User: An arginine on a helix of FeoA, an iron transport protein from Dermacoccus, is reached by every CDR of my starting nanobody. I number both chains sequentially, without an antibody numbering scheme.

The target is: MIAASRDDANAPKVRPMTTLDLLRPGSHATVVGFDASRCADAVLCRLRELGFREGEQIEVVRRAPMGDPMVFRVCDYELCLRRRDAGAIRVDVL

The starting nanobody is: DVQLQASGGGSVQAGGSLRLSCVASQNIFSNALMGWYRQVPGSQRERVALIWNDAIAIAGSVEGRFTISRDNAKNSIYLQMNNLKPEDSAVYYCRAKRNTEYWGQGTQVTVSS

The predicted pose of the binder on its target:
């Protein structure tokens, strides 16, 4: 079994923004956008209604024992989200 | 034309539990954002819990005490309210939003100390 390669992409100065599903518990991040290639516009609309708007701060609280779903704190809400939906949310790690 | 019927409110002592139910007149769960809100007289309606597909949001003031769930076969969502406190007293409304927003008529929850 081979871990994913990070050859030239390991250069830290050009690493693109990550997505919410990749963060570990205890991380803090800011929403910077959405990856439209990962979900339909209706899903993006719902994510915004749940509190994921550009500039919003997120804390990764925990993952379920099987790694999915993930639990976040957004505004004054605790929010449980499947990893596939979290993967549509681009973030800037704090 | 979606109609929502909320039920399950009542009076309970602090520390008690209640379970609210909201039944939709049509099968709308696949694409609807559904949830529970509450309101005391003179205040704005506040969000308590939301559910959409597998996503769930719970207000910090009730986290660890309230749980939202759904039953697609019954076109229903539920709010299990445990360890109730007097400040949880309010009229609880269910809401469904697809393209149009629909509200239930509300169910009163009263928690005495």
């Amino acid at each position: 079994m081979i871990a994913a390669s990070r050859d030239d992409a390991n250069a830290p100065k050009v690493r693109p923004m990550t997505t919410l599903d990749l963060l570990r518990p205890g991380s803090h991040a800011t929403v910077v956008g959405f990856d439209a290639s990962r979900c339909a516009d209706a899903v993006l609309c719902r994510l915004r209604e749940l509190g994921f708007r550009e500039g919003e701060q997120i804390e990764v609280v925990r993952r379920a024992p099987m790694g999915d779903p993930m639990v976040f704190r957004v505004c004054d809400y605790e929010l449980c989200l499947r990893r596939r939906d979290a993967g549509a949310i681009r973030v800037d790690v704090l | 034309d979606v109609q929502l019927q909320a039920s399950g409110g009542g009076s309970v002592q602090a520390g008690g539990s209640l379970r609210l139910s909201c039944v939709a007149s049509q099968n709308i769960f696949s694409n609807a954002l559904m949830g529970w809100y509450r309101q005391v007289p003179g205040s704005q309606r506040e969000r308590v819990a939301l559910i959409w597909n597998d996503a769930i949001a719970i207000a910090g003031s009730v986290e660890g005490r309230f749980t939202i769930s759904r039953d697609n076969a019954k076109n229903s969502i539920y709010l299990q309210m445990n360890n109730l406190k007097p400040e949880d007293s309010a009229v609880y409304y269910c809401r469904a939003k697809r393209n149009t927003e629909y509200w239930g008529q509300g169910t009163q929850v009263t928690v005495s100390s």

How do they fit together?

Advisor: The structures and binding changes discussed here are computed, with no laboratory measurement behind them. That arginine is the target's R46, near its helical V43 and L50. The binder's CDR2 lies against this helix and also pairs, backbone to backbone, with the target's strand at E78 and C80.

User: Is the binder's N31W variant worth synthesizing if I want tighter binding?

Advisor: No, it is predicted to bind worse, so the starting design stays. N31, in CDR1, hydrogen-bonds through its backbone to the target's R46, while the variant has no reliable modelled pose. Tryptophan has the same backbone atoms, so that contact does not explain the loss. Its bulk may disturb the loop.

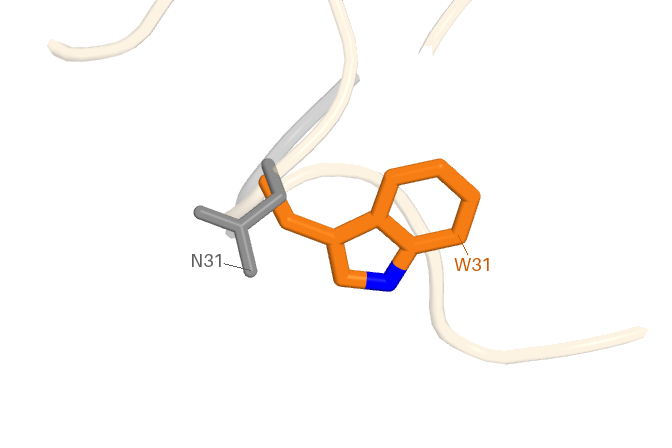
N31W is shown with the old side chain gray and the new one orange; target residues would be blue, but none is near enough to draw. Throughout, dashed lines are the polar contacts of just the one model drawn; a bond that most other predictions lack is treated as absent in the text.

User: Is D54Q expected to increase affinity?

Advisor: No, a decrease is expected. D54, in CDR2, rests against the target's R82 and forms salt bridges with R82 and R84. With glutamine, the model finds no convincing complex. An amide can still hydrogen-bond, but it lacks the negative charge that probably suits these arginines.

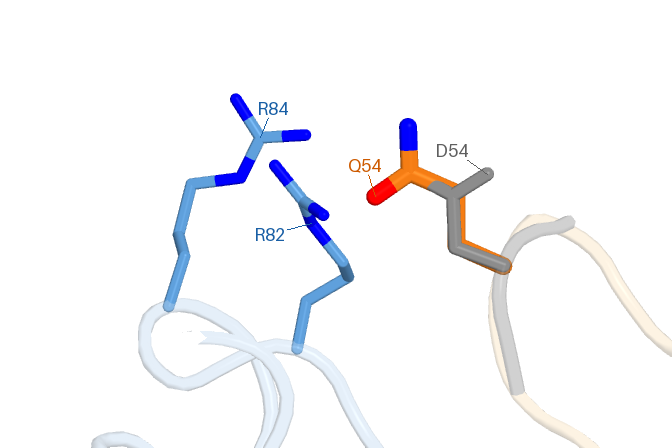
D54Q is shown with the target's R82 and R84.

User: Is D54Y neutral as far as binding goes?

Advisor: No, it is predicted to be detrimental, and D54 stays. Tyrosine cannot form aspartate's salt bridges either, and its pose is uncertain too. An aromatic ring can stack against arginine, but the loss with two such different neutral side chains suggests that charge matters here.

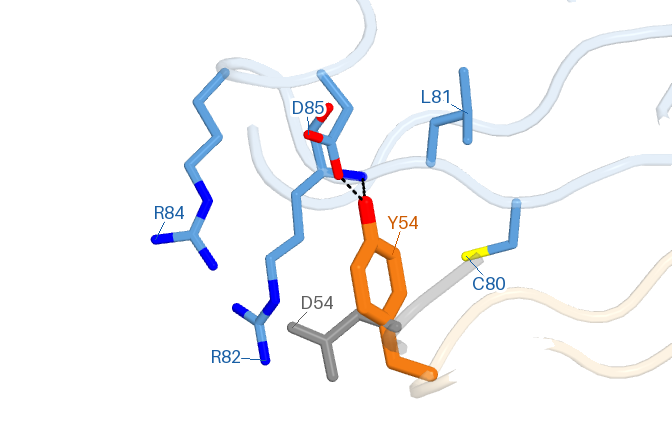
D54Y is shown with the target's C80, L81, R82, R84 and D85.

User: In the model, does W52F tighten or loosen the complex?

Advisor: It tightens the modelled complex and becomes the best design so far. This CDR2 position lies against the target's V43 and R46 with either ring. The smaller, wholly nonpolar phenylalanine may sit more comfortably on the helix, though those unchanged partners do not establish why.

Elsewhere, the binder's framework R47 gains a hydrogen bond to the backbone of the target's L50 and loses one to the target's Y77. The binder's K97 loses its backbone bond to the target's R46.

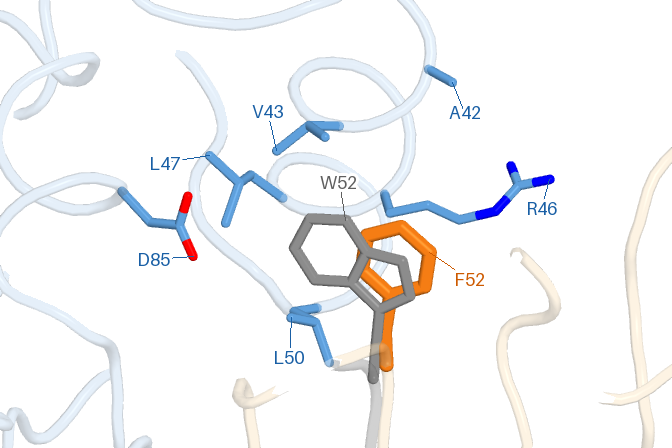
W52F is shown with the target's A42, V43, R46, L47, L50 and D85.

User: With W52F carried forward, is the I58E variant a poorer binder than the best design so far?

Advisor: Yes, it is predicted to be much poorer and is dropped. I58, in CDR2, pairs its backbone with that of the target's E78. The variant cannot be placed with confidence. Glutamate would bring a negative charge beside E78, and it favors strand geometry less than isoleucine does; either could upset the pairing.

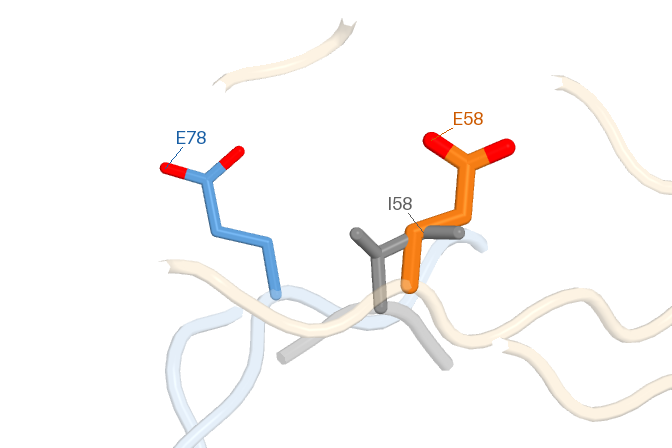
I58E is shown with the target's E78.

User: Can the A57L variant out-bind the best design so far?

Advisor: Yes, in the prediction it can, and A57L joins W52F. Alanine at this CDR2 position touches only the target's L79, whereas leucine reaches the target's L50, Y77 and L79. It appears to fill a hydrophobic space between helix and strand. The binder's K97 also regains its backbone bond to the target's R46, while the binder's R47 loses its bond to the target's L50 backbone.

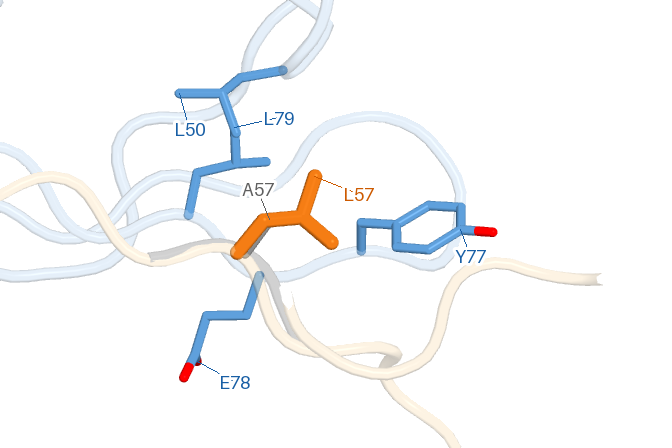
A57L is shown with the target's L50, Y77, E78 and L79.

User: Would A59D be worth making for tighter binding?

Advisor: No, its predicted binding is far worse, so it is set aside. A59, in CDR2, sits against the target's Y77, and the aspartate variant yields no dependable pose. A carboxylate is probably a poor partner for that ring, especially with the target's acidic D76 next door.

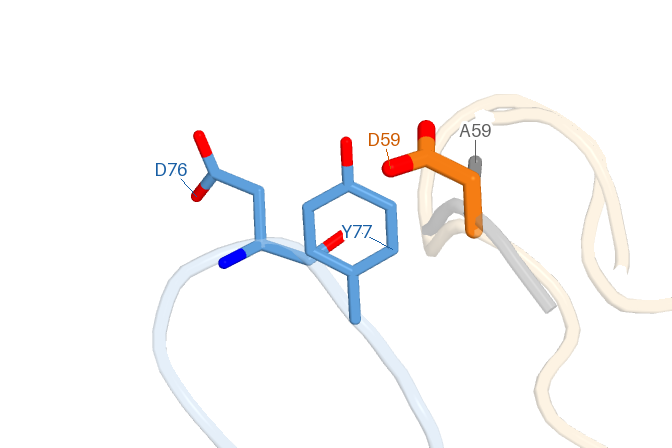
A59D, laid onto the earlier design's pose, is shown with the target's D76 and Y77.

User: Should I expect K97D to raise affinity?

Advisor: Yes, an increase is expected, and K97D is carried forward. K97, in CDR3, touches the target's E49 and forms a salt bridge with it, while its backbone bonds to the target's R46. Aspartate keeps only the backbone bond, and the binder's R47 now leans on the target's L50.

Losing a salt bridge does not explain a gain. One possibility is that a negative charge suits the neighborhood of the target's R46 better than a positive one.

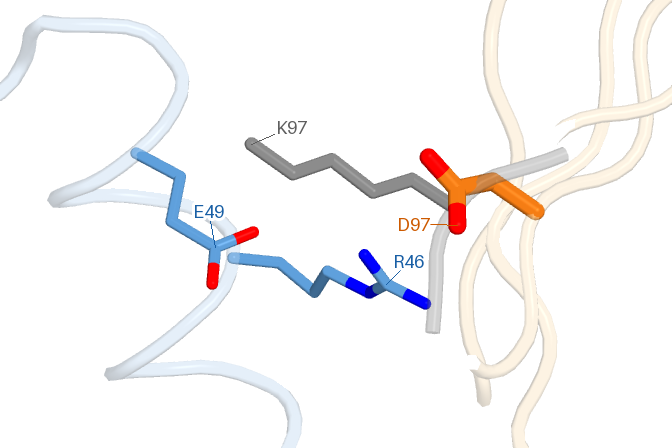
K97D is shown with the target's R46 and E49.

User: Is L57V a neutral substitution?

Advisor: No, it is predicted to be highly detrimental, and leucine stays. In the best design so far, the binder's L57 nestles against the target's F52, Y77 and L79. With valine, no trustworthy pose emerges. Shorter reach alone is an unlikely reason, since alanine supported a complex. Valine's branch next to the backbone may crowd the paired strands.

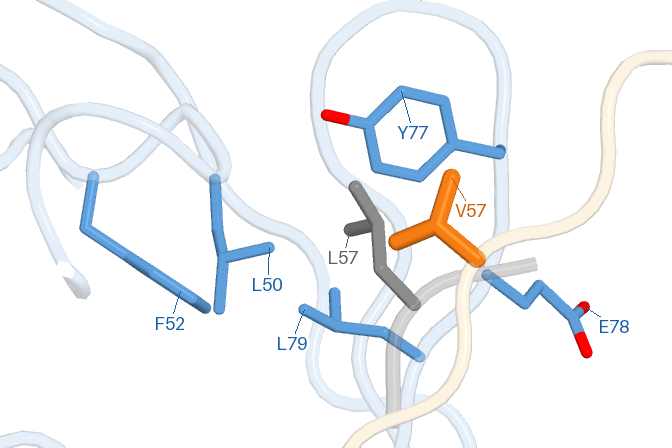
L57V is shown with the target's L50, F52, Y77, E78 and L79.

User: Does N53R tighten or loosen the modelled complex?

Advisor: It loosens the modelled complex greatly and is not kept. N53, in CDR2, rests on the target's V43, but the arginine variant has no clear docking position. A long, positive side chain may fit badly on this small nonpolar surface of an arginine-rich target.

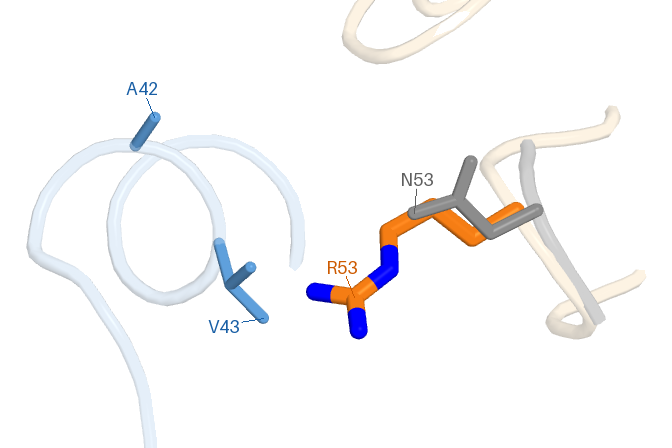
N53R is shown with the target's A42 and V43.

User: Does F52D make a poorer binder than the best design so far?

Advisor: Yes, a far poorer one by prediction, so phenylalanine stays. The binder's F52 now covers the target's V43, R46, L47 and L50, and with aspartate the model cannot settle on a complex. Although an arginine is close, the patch is largely hydrophobic. Both aromatic residues tried can cover it, whereas a small carboxylate would probably leave it bare and be costly to bury.

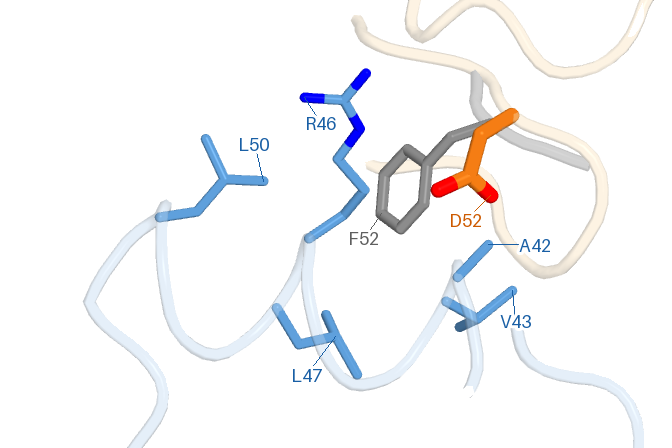
F52D, laid onto the earlier design's pose, is shown with the target's A42, V43, R46, L47 and L50.

User: Can L57Q out-bind the best design so far?

Advisor: No, it is predicted to fall far short and is discarded. Leucine's fit against the target's F52, Y77 and L79 gives way to an uncertain pose. Glutamine has comparable reach and no branch beside the backbone, so the likely problem is its polar amide in a greasy pocket.

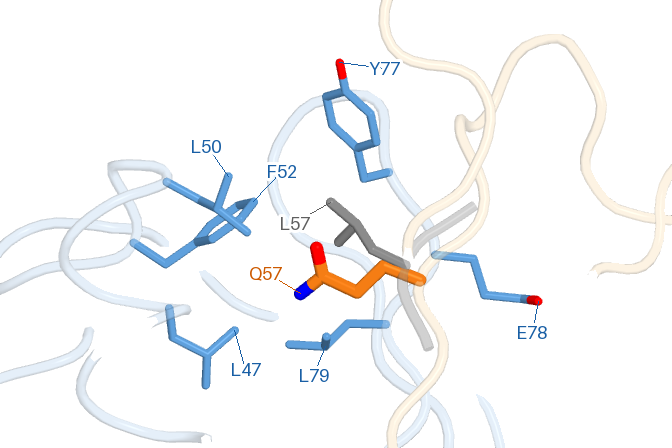
L57Q, laid onto the earlier design's pose, is shown with the target's L47, L50, F52, Y77, E78 and L79.

User: Is the binder's L50F variant worth synthesizing for tighter binding?

Advisor: No, it is expected to bind much worse, and leucine is retained. The binder's L50, in CDR2, meets the target's own L50, while the variant lacks a credible pose. Phenylalanine is also hydrophobic, so its larger, rigid ring may simply have too little room.

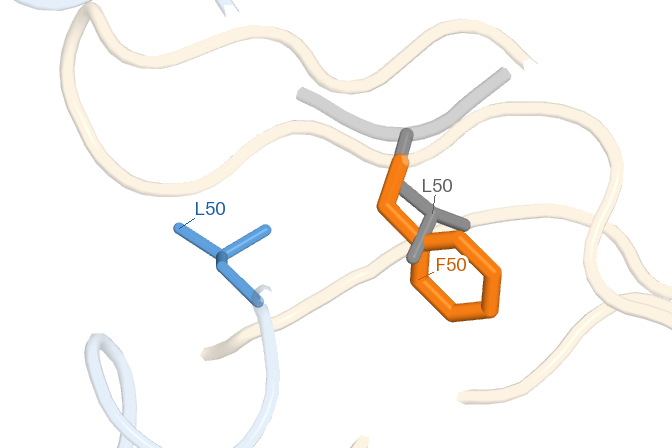
The binder's L50F is shown with the target's L50.

User: Is L57I expected to improve affinity?

Advisor: No, a large decrease is expected, so L57 remains. Leucine touches the target's F52, Y77 and L79, yet its isomer gives no reliable complex. Size and hydrophobicity are nearly equal, which points to shape. Isoleucine, like valine, branches at the beta carbon, which neither alanine nor leucine does.

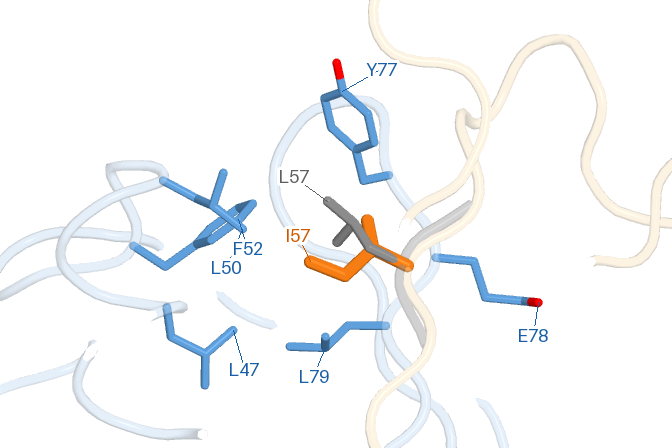
L57I, laid onto the earlier design's pose, is shown with the target's L47, L50, F52, Y77, E78 and L79.

User: Is A59L neutral for binding?

Advisor: No, it is predicted to be beneficial and becomes the best design so far. Leucine lies against the target's Y77 as alanine does, presumably offering the ring more nonpolar surface. The binder's R47 gains a backbone hydrogen bond to that tyrosine, and its I58 now rests on the target's E78, although its A55 loses touch with the target's V43.

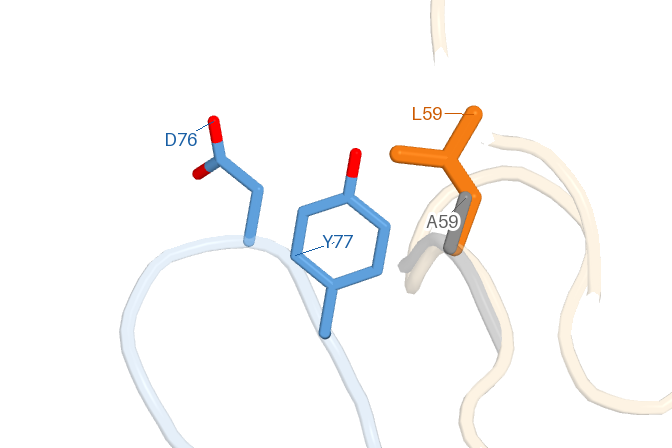
A59L is shown with the target's D76 and Y77.

User: In the model, does L59I tighten or loosen the complex?

Advisor: It loosens the modelled complex, so leucine stays. Where L59 sits against the target's Y77, isoleucine only grazes the target's D76 and Y77. The binder's R47 loses its backbone bond to Y77, and its I58 side chain comes away from the target's E78. Leucine's more distant branch seems better placed to meet the ring.

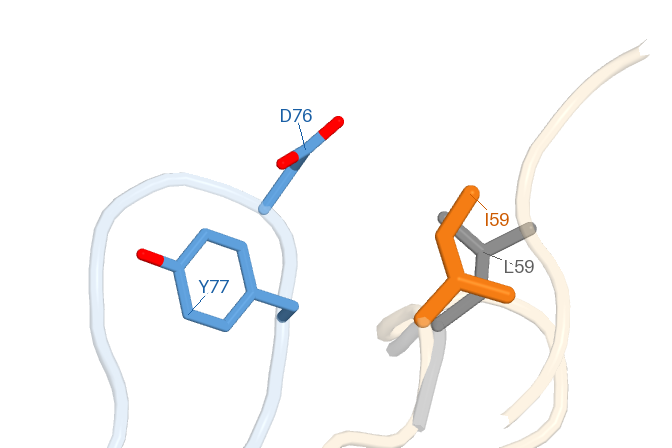
L59I is shown with the target's D76 and Y77.

User: Which design comes out best overall?

Advisor: The one combining W52F, A57L, A59L and K97D. It is predicted to bind far better than the starting nanobody, with a confidently modelled interface.

Its sequence is: DVQLQASGGGSVQAGGSLRLSCVASQNIFSNALMGWYRQVPGSQRERVALIFNDAILILGSVEGRFTISRDNAKNSIYLQMNNLKPEDSAVYYCRADRNTEYWGQGTQVTVSS

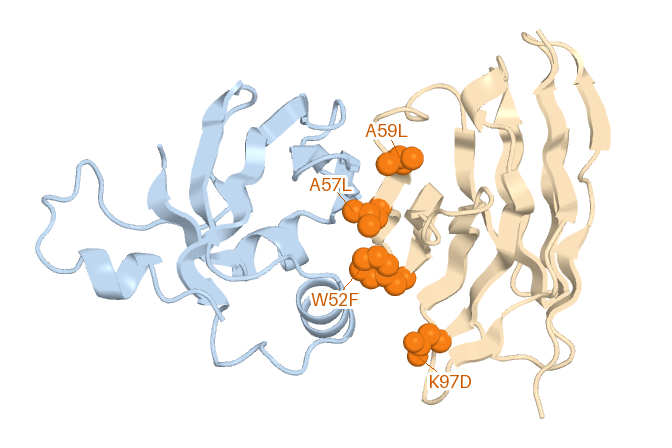
The whole final complex shows the target in pale blue and the binder in pale orange, with side chains that differ from the start as orange spheres.

User: What does this target want from a binder?

Advisor: The predictions favor well-shaped hydrophobic side chains along a paired backbone. The binder's I56, I58 and G60 hydrogen-bond to the backbone of the target's C80, E78 and D76. Phenylalanine at binder position 52 covers the target's helix, and leucines at binder positions 50, 57 and 59 meet the target's L50, its F52/Y77/L79 pocket and its Y77, respectively. Aspartates are favored near the target's arginines: in the final model, the binder's D54 forms a salt bridge with R82, and its D97 with R46.

On the binder, the predictions argue against negative charge at 52, 58 or 59, neutral replacements at 54, and bulky substitutions like N31W, L50F and N53R. They also disfavor a polar side chain at 57 and beta branching at 57 or 59, where even isoleucine does not stand in for leucine.